Client: The target is the electron transporter SenC from Methylobacterium. Its sequence: MGSASSWLRRLGLSLALSAALSGPAAALSAAAGPLVWPAGRGLVDQTGAPVSEARFAGRLRLVYFGYTRCPDLCPTALMTVTQALDDLPPALLSQLVPVMVAADPEHDGPAVLARYLDTFHPAIVAVTGPVATIDGLAAAYAAPIRRHDGTVDHPSDLFLVGPAGDLLGRLPYTVAPEALAAALRAALAR

The starting minibinder: SLRGLVQKNIPVFLKRYRIRKGLAPDAPLTDADKNEIKESVVRVFGNPAAWDIAEEVIAEYLREHQ

Co-folded model of the target and the binder:
């Protein structure tokens, strides 16, 4: 009676002692803590309003790192996101925050991002800010941004992040809109 | 290719335009409407060559769906 947490103690011990235990859950626990968006580090949305972890209010996040001068990848990814969002019922859509993080924040200020997003689904929030803050956020997603000679090399994946800030998975930007919508529904059903 | 990207996405450009203008899903589009859509395609892909491509693709799409 009251054996409630031996599994939790094993998970804790697995993080500390379990070189010999072959648990996928233990390996995953060792890889990641929550992805927290910092307050007071200059992140703003396309209206200029501050953005931090509180913006997400325990909702699912779909995060994409892109920039407005990207000719092929970013339009493709954002149109796929737009189509997937159009297929979600409003009740599910309200539990999700689709986010474009500006990989080139020095050229992509709030007004530029607002005009760029006019074509895409209105639920999409763009986030921009200081280069160092954006780079730190991308690095926390294990997806660093590199800048050379006016070129921006950025992650192309869509990142699915749980309400607690845990990385649930990645999808390639080439994912079919139907498959993306299915992945969002599955994540929201948890 | 740019033409392939425009062809793939033109239904979304048309749908989002109609929603943005408060138009019905099958509303006829004027030449002014089509010019605004072509401007959006050029802006999204960042390529002036997309203007003529979008003109052809819009015409083909509307012909098939009207």
């Amino acid at each position: 009676m009251g054996s409630a947490s031996s599994w939790l103690r094993r998970l804790g011990l697995s993080l500390a002692l379990s070189a010999a235990l072959s648990g996928p859950a233990a390996a995953l626990s060792a890889a990641a803590g929550p992805l927290v968006w910092p307050a007071g580090r200059g992140l703003v949305d396309q209206t200029g309003a501050p953005v931090s972890e509180a913006r997400f209010a325990g909702r699912l996040r779909l995060v994409y790192f892109g920039y407005t001068r990207c000719p092929d990848l970013c339009p493709t990814a954002l149109m796929t996101v737009t189509q997937a969002l159009d297929d979600l019922p409003p009740a599910l859509l309200s539990q999700l925050v689709p986010v474009m993080v500006a990989a080139d924040p020095e050229h992509d200020g709030p007004a530029v991002l607002a005009r760029y997003l006019d074509t895409f689904h209105p639920a999409i929030v763009a986030v921009t800010g200081p280069v160092a803050t954006i780079d730190g956020l991308a690095a926390a997603y294990a997806a660093p941004i590199r800048r050379h000679d006016g070129t921006v090399d950025h992650p192309s994946d869509l990142f699915l992040v749980g309400p607690a800030g845990d990385l649930l998975g990645r999808l390639p930007y080439t994912v079919a809109p139907e498959a993306l919508a299915a992945a969002l529904r599955a994540a929201l059903a948890r | 290719s740019l033409r392939g990207l425009v062809q793939k996405n033109i239904p979304v450009f048309l749908k989002r335009y109609r929603i943005r203008k408060g138009l019905a899903p099958d509303a006829p589009l004027t030449d002014a409407d089509k010019n605004e859509i072509k401007e959006s395609v050029v802006r999204v892909f960042g390529n002036p060559a997309a203007w003529d491509i979008a003109e052809e693709v819009i015409a083909e799409y509307l012909r098939e769906h009207q």

Where does it sit?

Consultant: On a mostly helical site, where the target's P75, M79 and F120 offer nonpolar surface near its charged D86, R115 and D118. Binder helices 1 and 2 face it. All structures and binding outcomes here are computed, not measured.

Client: Is binding preserved when the binder carries R16N and F45V?

Consultant: No, predicted binding is reduced. In helix 1, R16 lies against target T82 and H121 and forms a salt bridge with D86; in helix 2, F45 rests on target P75. The shorter replacements may not reach, but this candidate has no reliable pose, and neither mutation can be singled out.

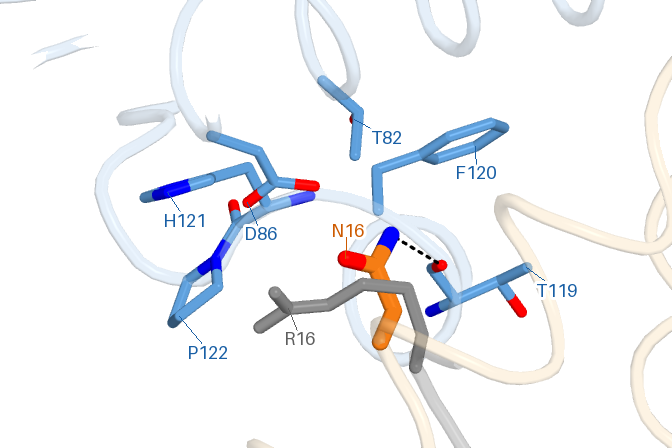
R16N near target T82, D86 and H121, with the old side chain gray, the new one orange and target residues blue. Only one of the repeated predictions is pictured each time, with dashes for its possible hydrogen bonds; the text goes by what most predictions agree on, which may be fewer bonds.

Client: Would R16Y be preferred over the baseline?

Consultant: No, neither is predicted to bind better. Tyrosine keeps target T82 and H121, adds P122, and hydrogen-bonds to D86. Extra packing may just offset the lost salt bridge. The starting design remains the baseline.

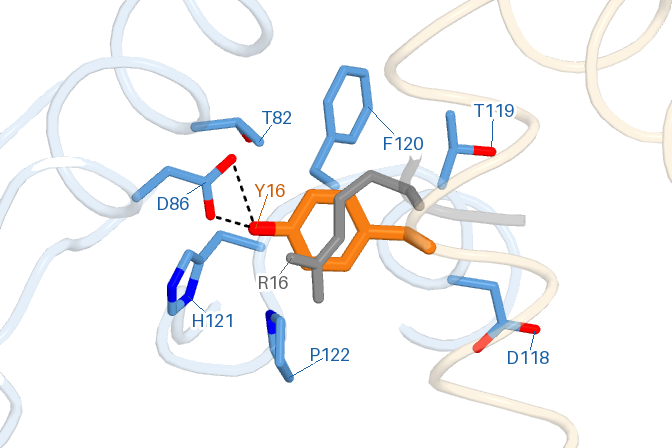
R16Y beside target T82, D86, H121 and P122.

Client: Is the candidate with R43I and G46D going to bind worse?

Consultant: No, it is expected to bind better, and both mutations carry forward. R43 in helix 2 hydrogen-bonds to target T119 but crowds the similarly positive R115. I43 instead lies against target R115 and Y116, while loop residue D46 gains contact with target R69. Relieved repulsion and an acid near arginine could each help.

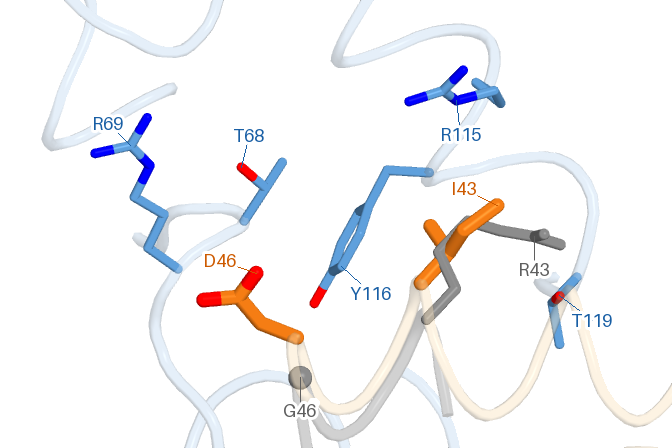
R43I and G46D with target R69, R115, Y116 and T119.

Client: Any binding penalty from R20E?

Consultant: Yes, a large predicted penalty, with no dependable pose. R20 in helix 1 donates a hydrogen bond to the backbone of target D118. Glutamate cannot do that and probably repels the aspartate.

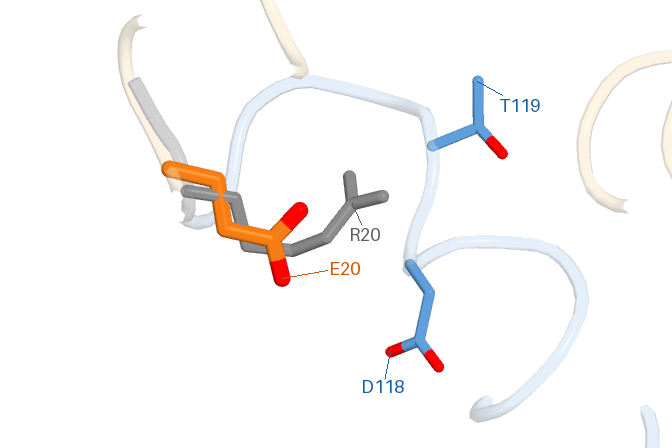
R20E near target D118 and T119.

Client: V44T with F45I: good idea or bad idea?

Consultant: Bad idea; modelled binding drops sharply. V44 in helix 2 nestles among target P75, T119 and F120. Threonine brings a hydroxyl there, while isoleucine removes the neighbouring binder ring. Either could spoil the packing, though the candidate's placement is uncertain.

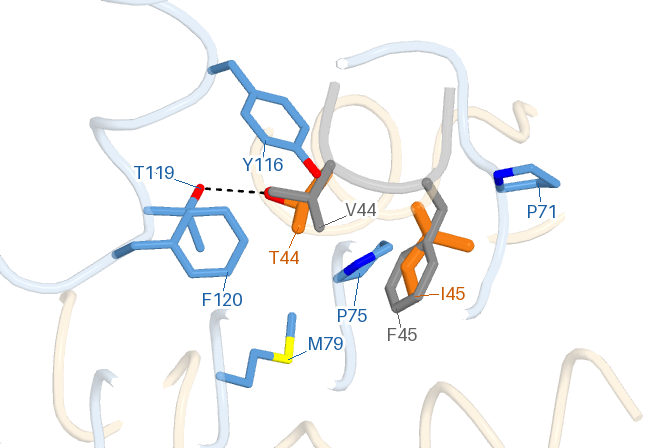
V44T and F45I with target P75, T119 and F120.

Client: Is S40P a gain or a loss?

Consultant: A predicted loss. In the baseline, S40 hydrogen-bonds to target T119; proline only grazes it and may distort helix 2. Binder R16 also loses target H121, although binder E39 gains a salt bridge to target R115.

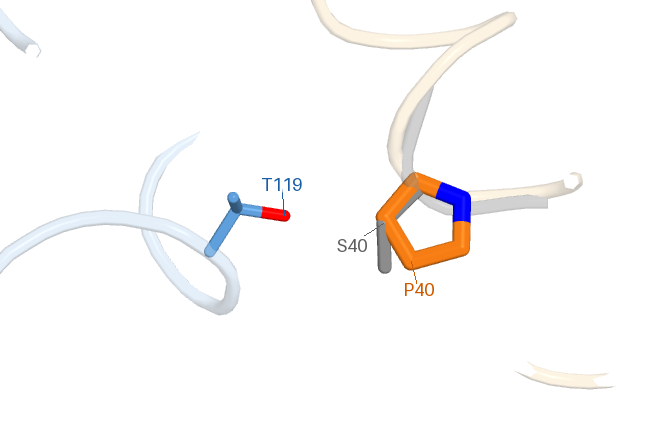
S40P beside target T119.

Client: Is binding preserved with R16Y on the present baseline?

Consultant: Preserved and improved, by prediction, so Y16 stays. It again contacts target T82, H121 and P122 and hydrogen-bonds to D86. Binder R20 gains packing on target D118, and binder E39 pairs with target R115, while contacts with target D72 and Q83 lapse. The same mutation is neutral on the starting design, so its value seems to depend on I43, D46 or both.

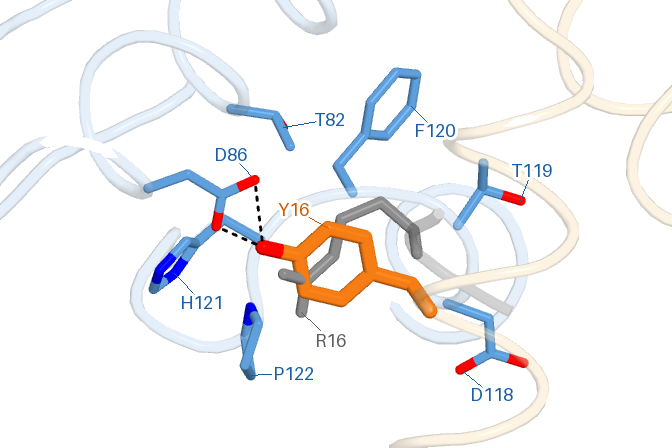
R16Y among target T82, D86, D118, H121 and P122.

Client: Would E39D be preferred over the baseline?

Consultant: No, computed binding is about equal. Either acid in this helix 2 position forms the salt bridge with target R115, suggesting some latitude in length. E39 stays.

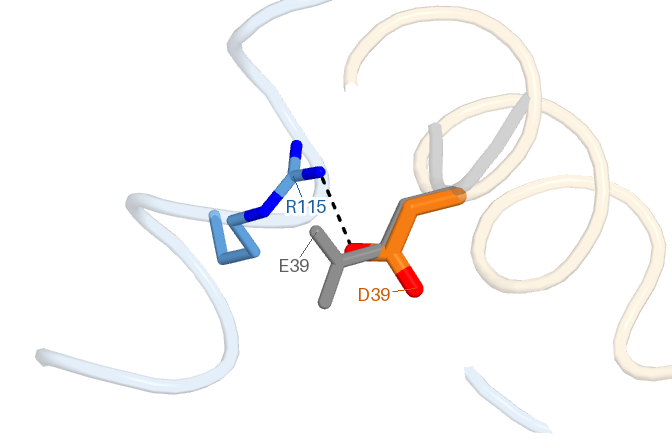
E39D beside target R115.

Client: Is R20Y going to bind worse?

Consultant: Yes, far worse in the prediction, which finds no convincing pose. R20 both rests against target D118 and bonds to its backbone. A rigid, neutral ring probably cannot reproduce that arrangement.

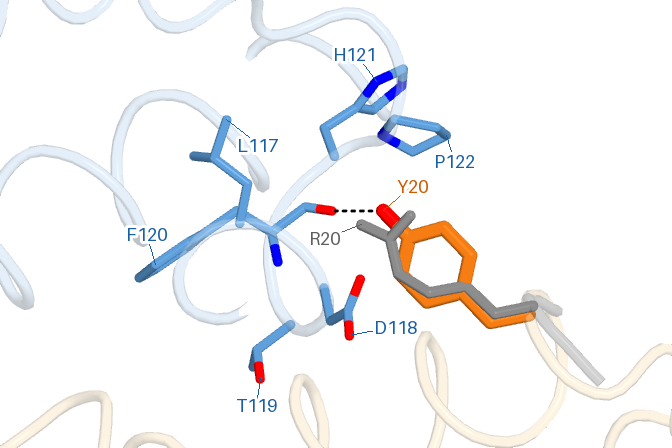
R20Y near target D118, T119 and H121.

Client: Any penalty from F45Y?

Consultant: None; it's a predicted bonus, and Y45 joins the baseline. Both rings lie on target P75, a natural pairing of aromatic and proline. The contacts don't explain what the hydroxyl adds.

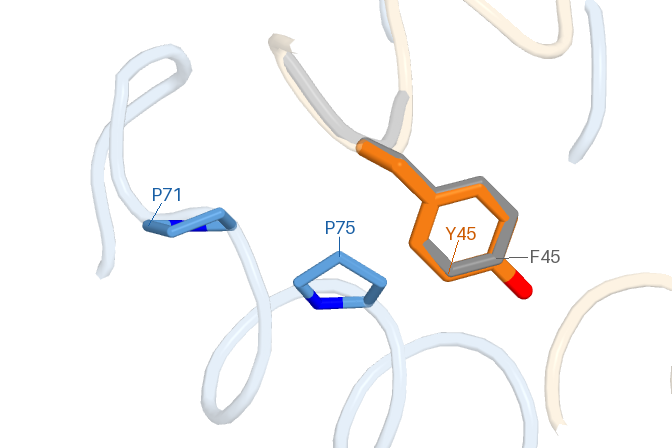
F45Y with target P71 and P75.

Client: F13R with I43K: good idea or bad?

Consultant: Bad; expected binding falls steeply, and the pose is unresolved. F13 in helix 1 covers target M79 and T119, where a charge is probably unwelcome. K43 may also revive repulsion with target R115. Their shares cannot be separated.

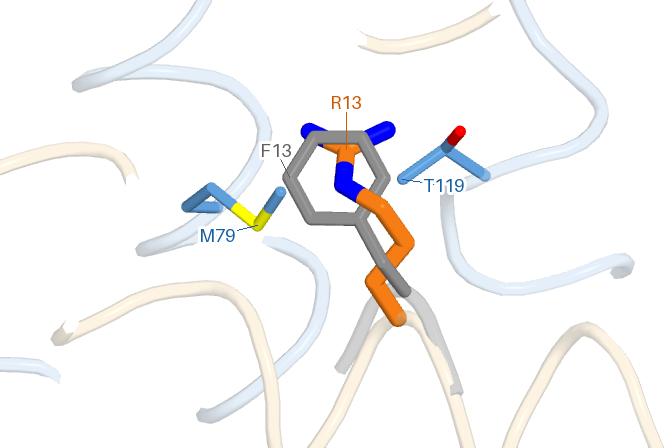
F13R near target M79 and T119, with the candidate laid onto the baseline's pose.

Client: Are A50G and A54G together a gain or a loss?

Consultant: Seemingly a gain, as modelled, and both are kept. These helix 3 positions have no steady contact with the target before or after, so the contacts offer no explanation.

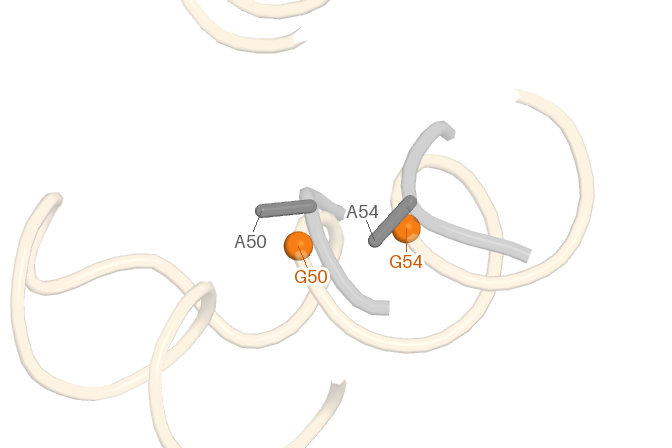
A50G and A54G, with no target residue close enough to draw.

Client: Is binding preserved with Y16F and E39R?

Consultant: No, predicted binding is greatly reduced. F16 retains much of the ring packing but cannot hydrogen-bond to target D86. R39 turns a salt bridge with target R115 into a meeting of like charges. Binder R20 also loses its bond to the target D118 backbone. Any of these could contribute.

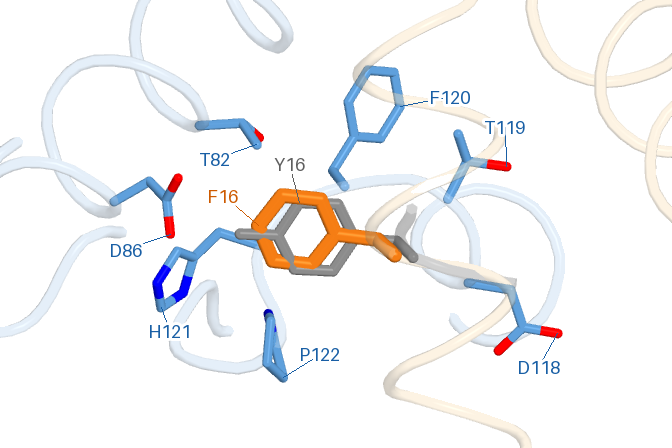
Y16F beside target T82, D86, H121 and P122.

Client: Would F13E with I43F be preferred?

Consultant: No, the baseline is expected to bind far better, and the candidate has no trustworthy placement. Glutamate puts charge where F13 meets target M79, and phenylalanine may be too bulky beside target R115 and Y116. Both charged replacements of F13 fare badly, but each comes with a second mutation.

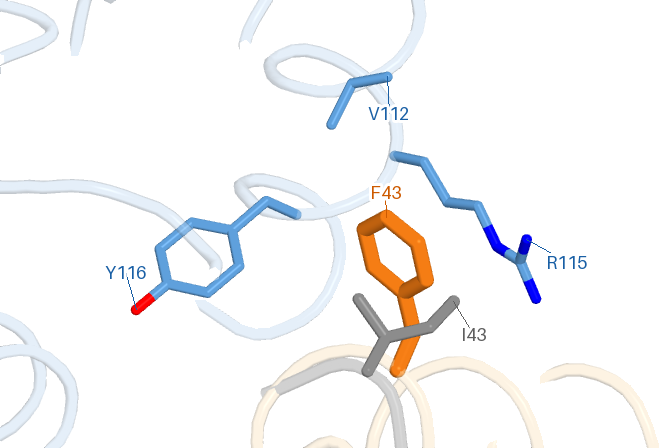
I43F near target V112, R115 and Y116.

Client: Is V44A going to bind worse?

Consultant: Yes, far worse by prediction. Valine fits against target P75, T119 and F120, whereas alanine only brushes them. Binder D46 picks up target P71, but that apparently cannot compensate for an underfilled patch.

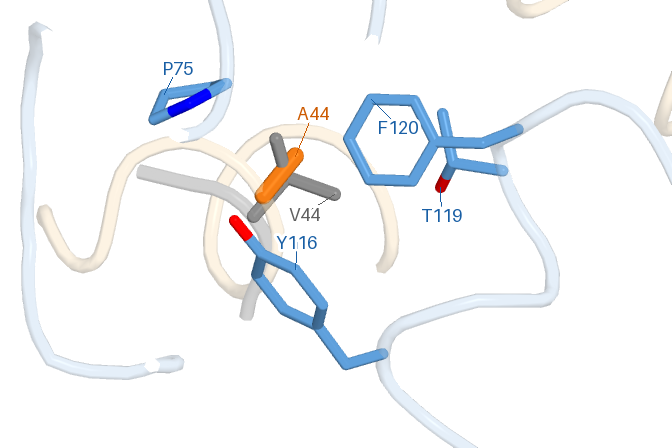
V44A among target P75, Y116, T119 and F120.

Client: Any penalty from Y16R with R20K?

Consultant: Yes, a modelled penalty. R16 regains the salt bridge to target D86 but gives up F120 and P122. K20 keeps the salt bridge that R20 now makes with target D118, yet loses the packing and backbone bond. Binder S40 also switches its hydrogen bond from target R115 to T119. Charge pairing alone seems insufficient.

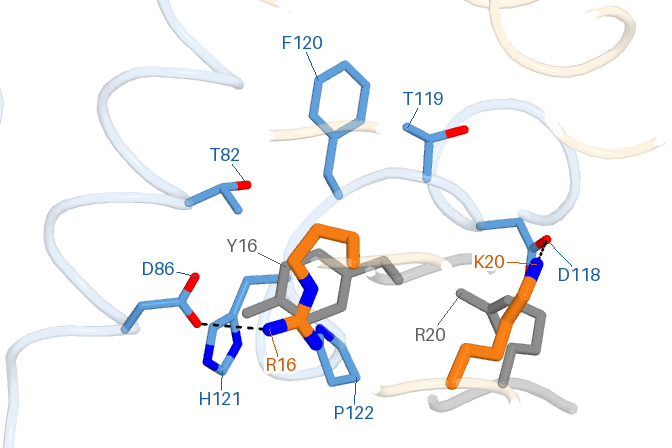
Y16R and R20K with target D86, D118, F120 and P122.

Client: Y16R with Y45F: good idea or bad?

Consultant: Bad; predicted binding drops heavily. R16 pairs with target D86 but lacks tyrosine's contacts with F120, H121 and P122. F45 still rests on target P75, and binder S40 loses its bond to target R115. Both mutations undo earlier gains, so both may contribute.

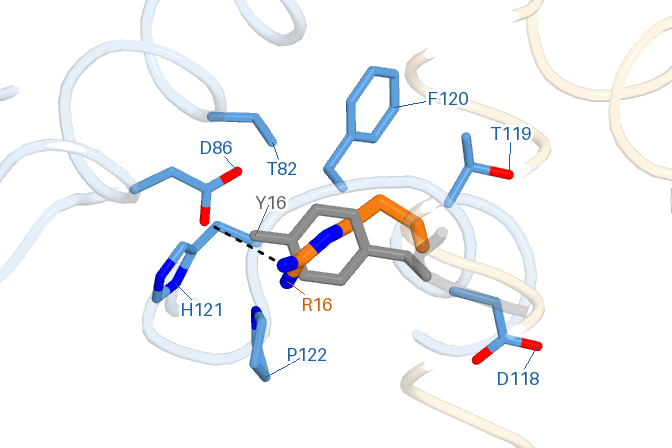
Y16R near target D86, F120, H121 and P122.

Client: Which design comes out best overall?

Consultant: The one carrying R16Y, R43I, F45Y, G46D, A50G and A54G. It is predicted to bind far better than the start, with a confidently modelled interface. Its sequence: SLRGLVQKNIPVFLKYYRIRKGLAPDAPLTDADKNEIKESVVIVYDNPAGWDIGEEVIAEYLREHQ

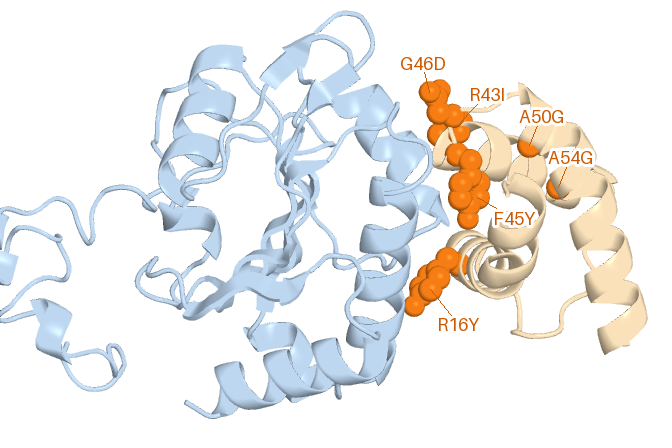
The whole final complex, with the target pale blue, the binder pale orange and side chains that differ from the start as orange spheres.

Client: What does this target want from a binder?

Consultant: In helix 1, the predictions favor arginine at 20 to grip target D118, and, alongside the other retained mutations, tyrosine at 16 to cover target F120, H121 and P122 while bonding to D86. Binder N9, V12 and F13 surround target M79, and binder K15 pairs with target D86, though none is tested alone.

In helix 2, they favor valine at 44 to fill the patch by target P75 and F120, tyrosine at 45 over that proline, and either acid at 39 facing target R115. Binder I43 and D46 are favored as a pair, as are the unexplained G50 and G54.

They argue against shrinking binder V44, replacing R20 with an acid or a ring, and putting proline at 40. Less certainly, because the evidence comes from paired mutations, they disfavor charge at binder position 13 and positive side chains facing target R115.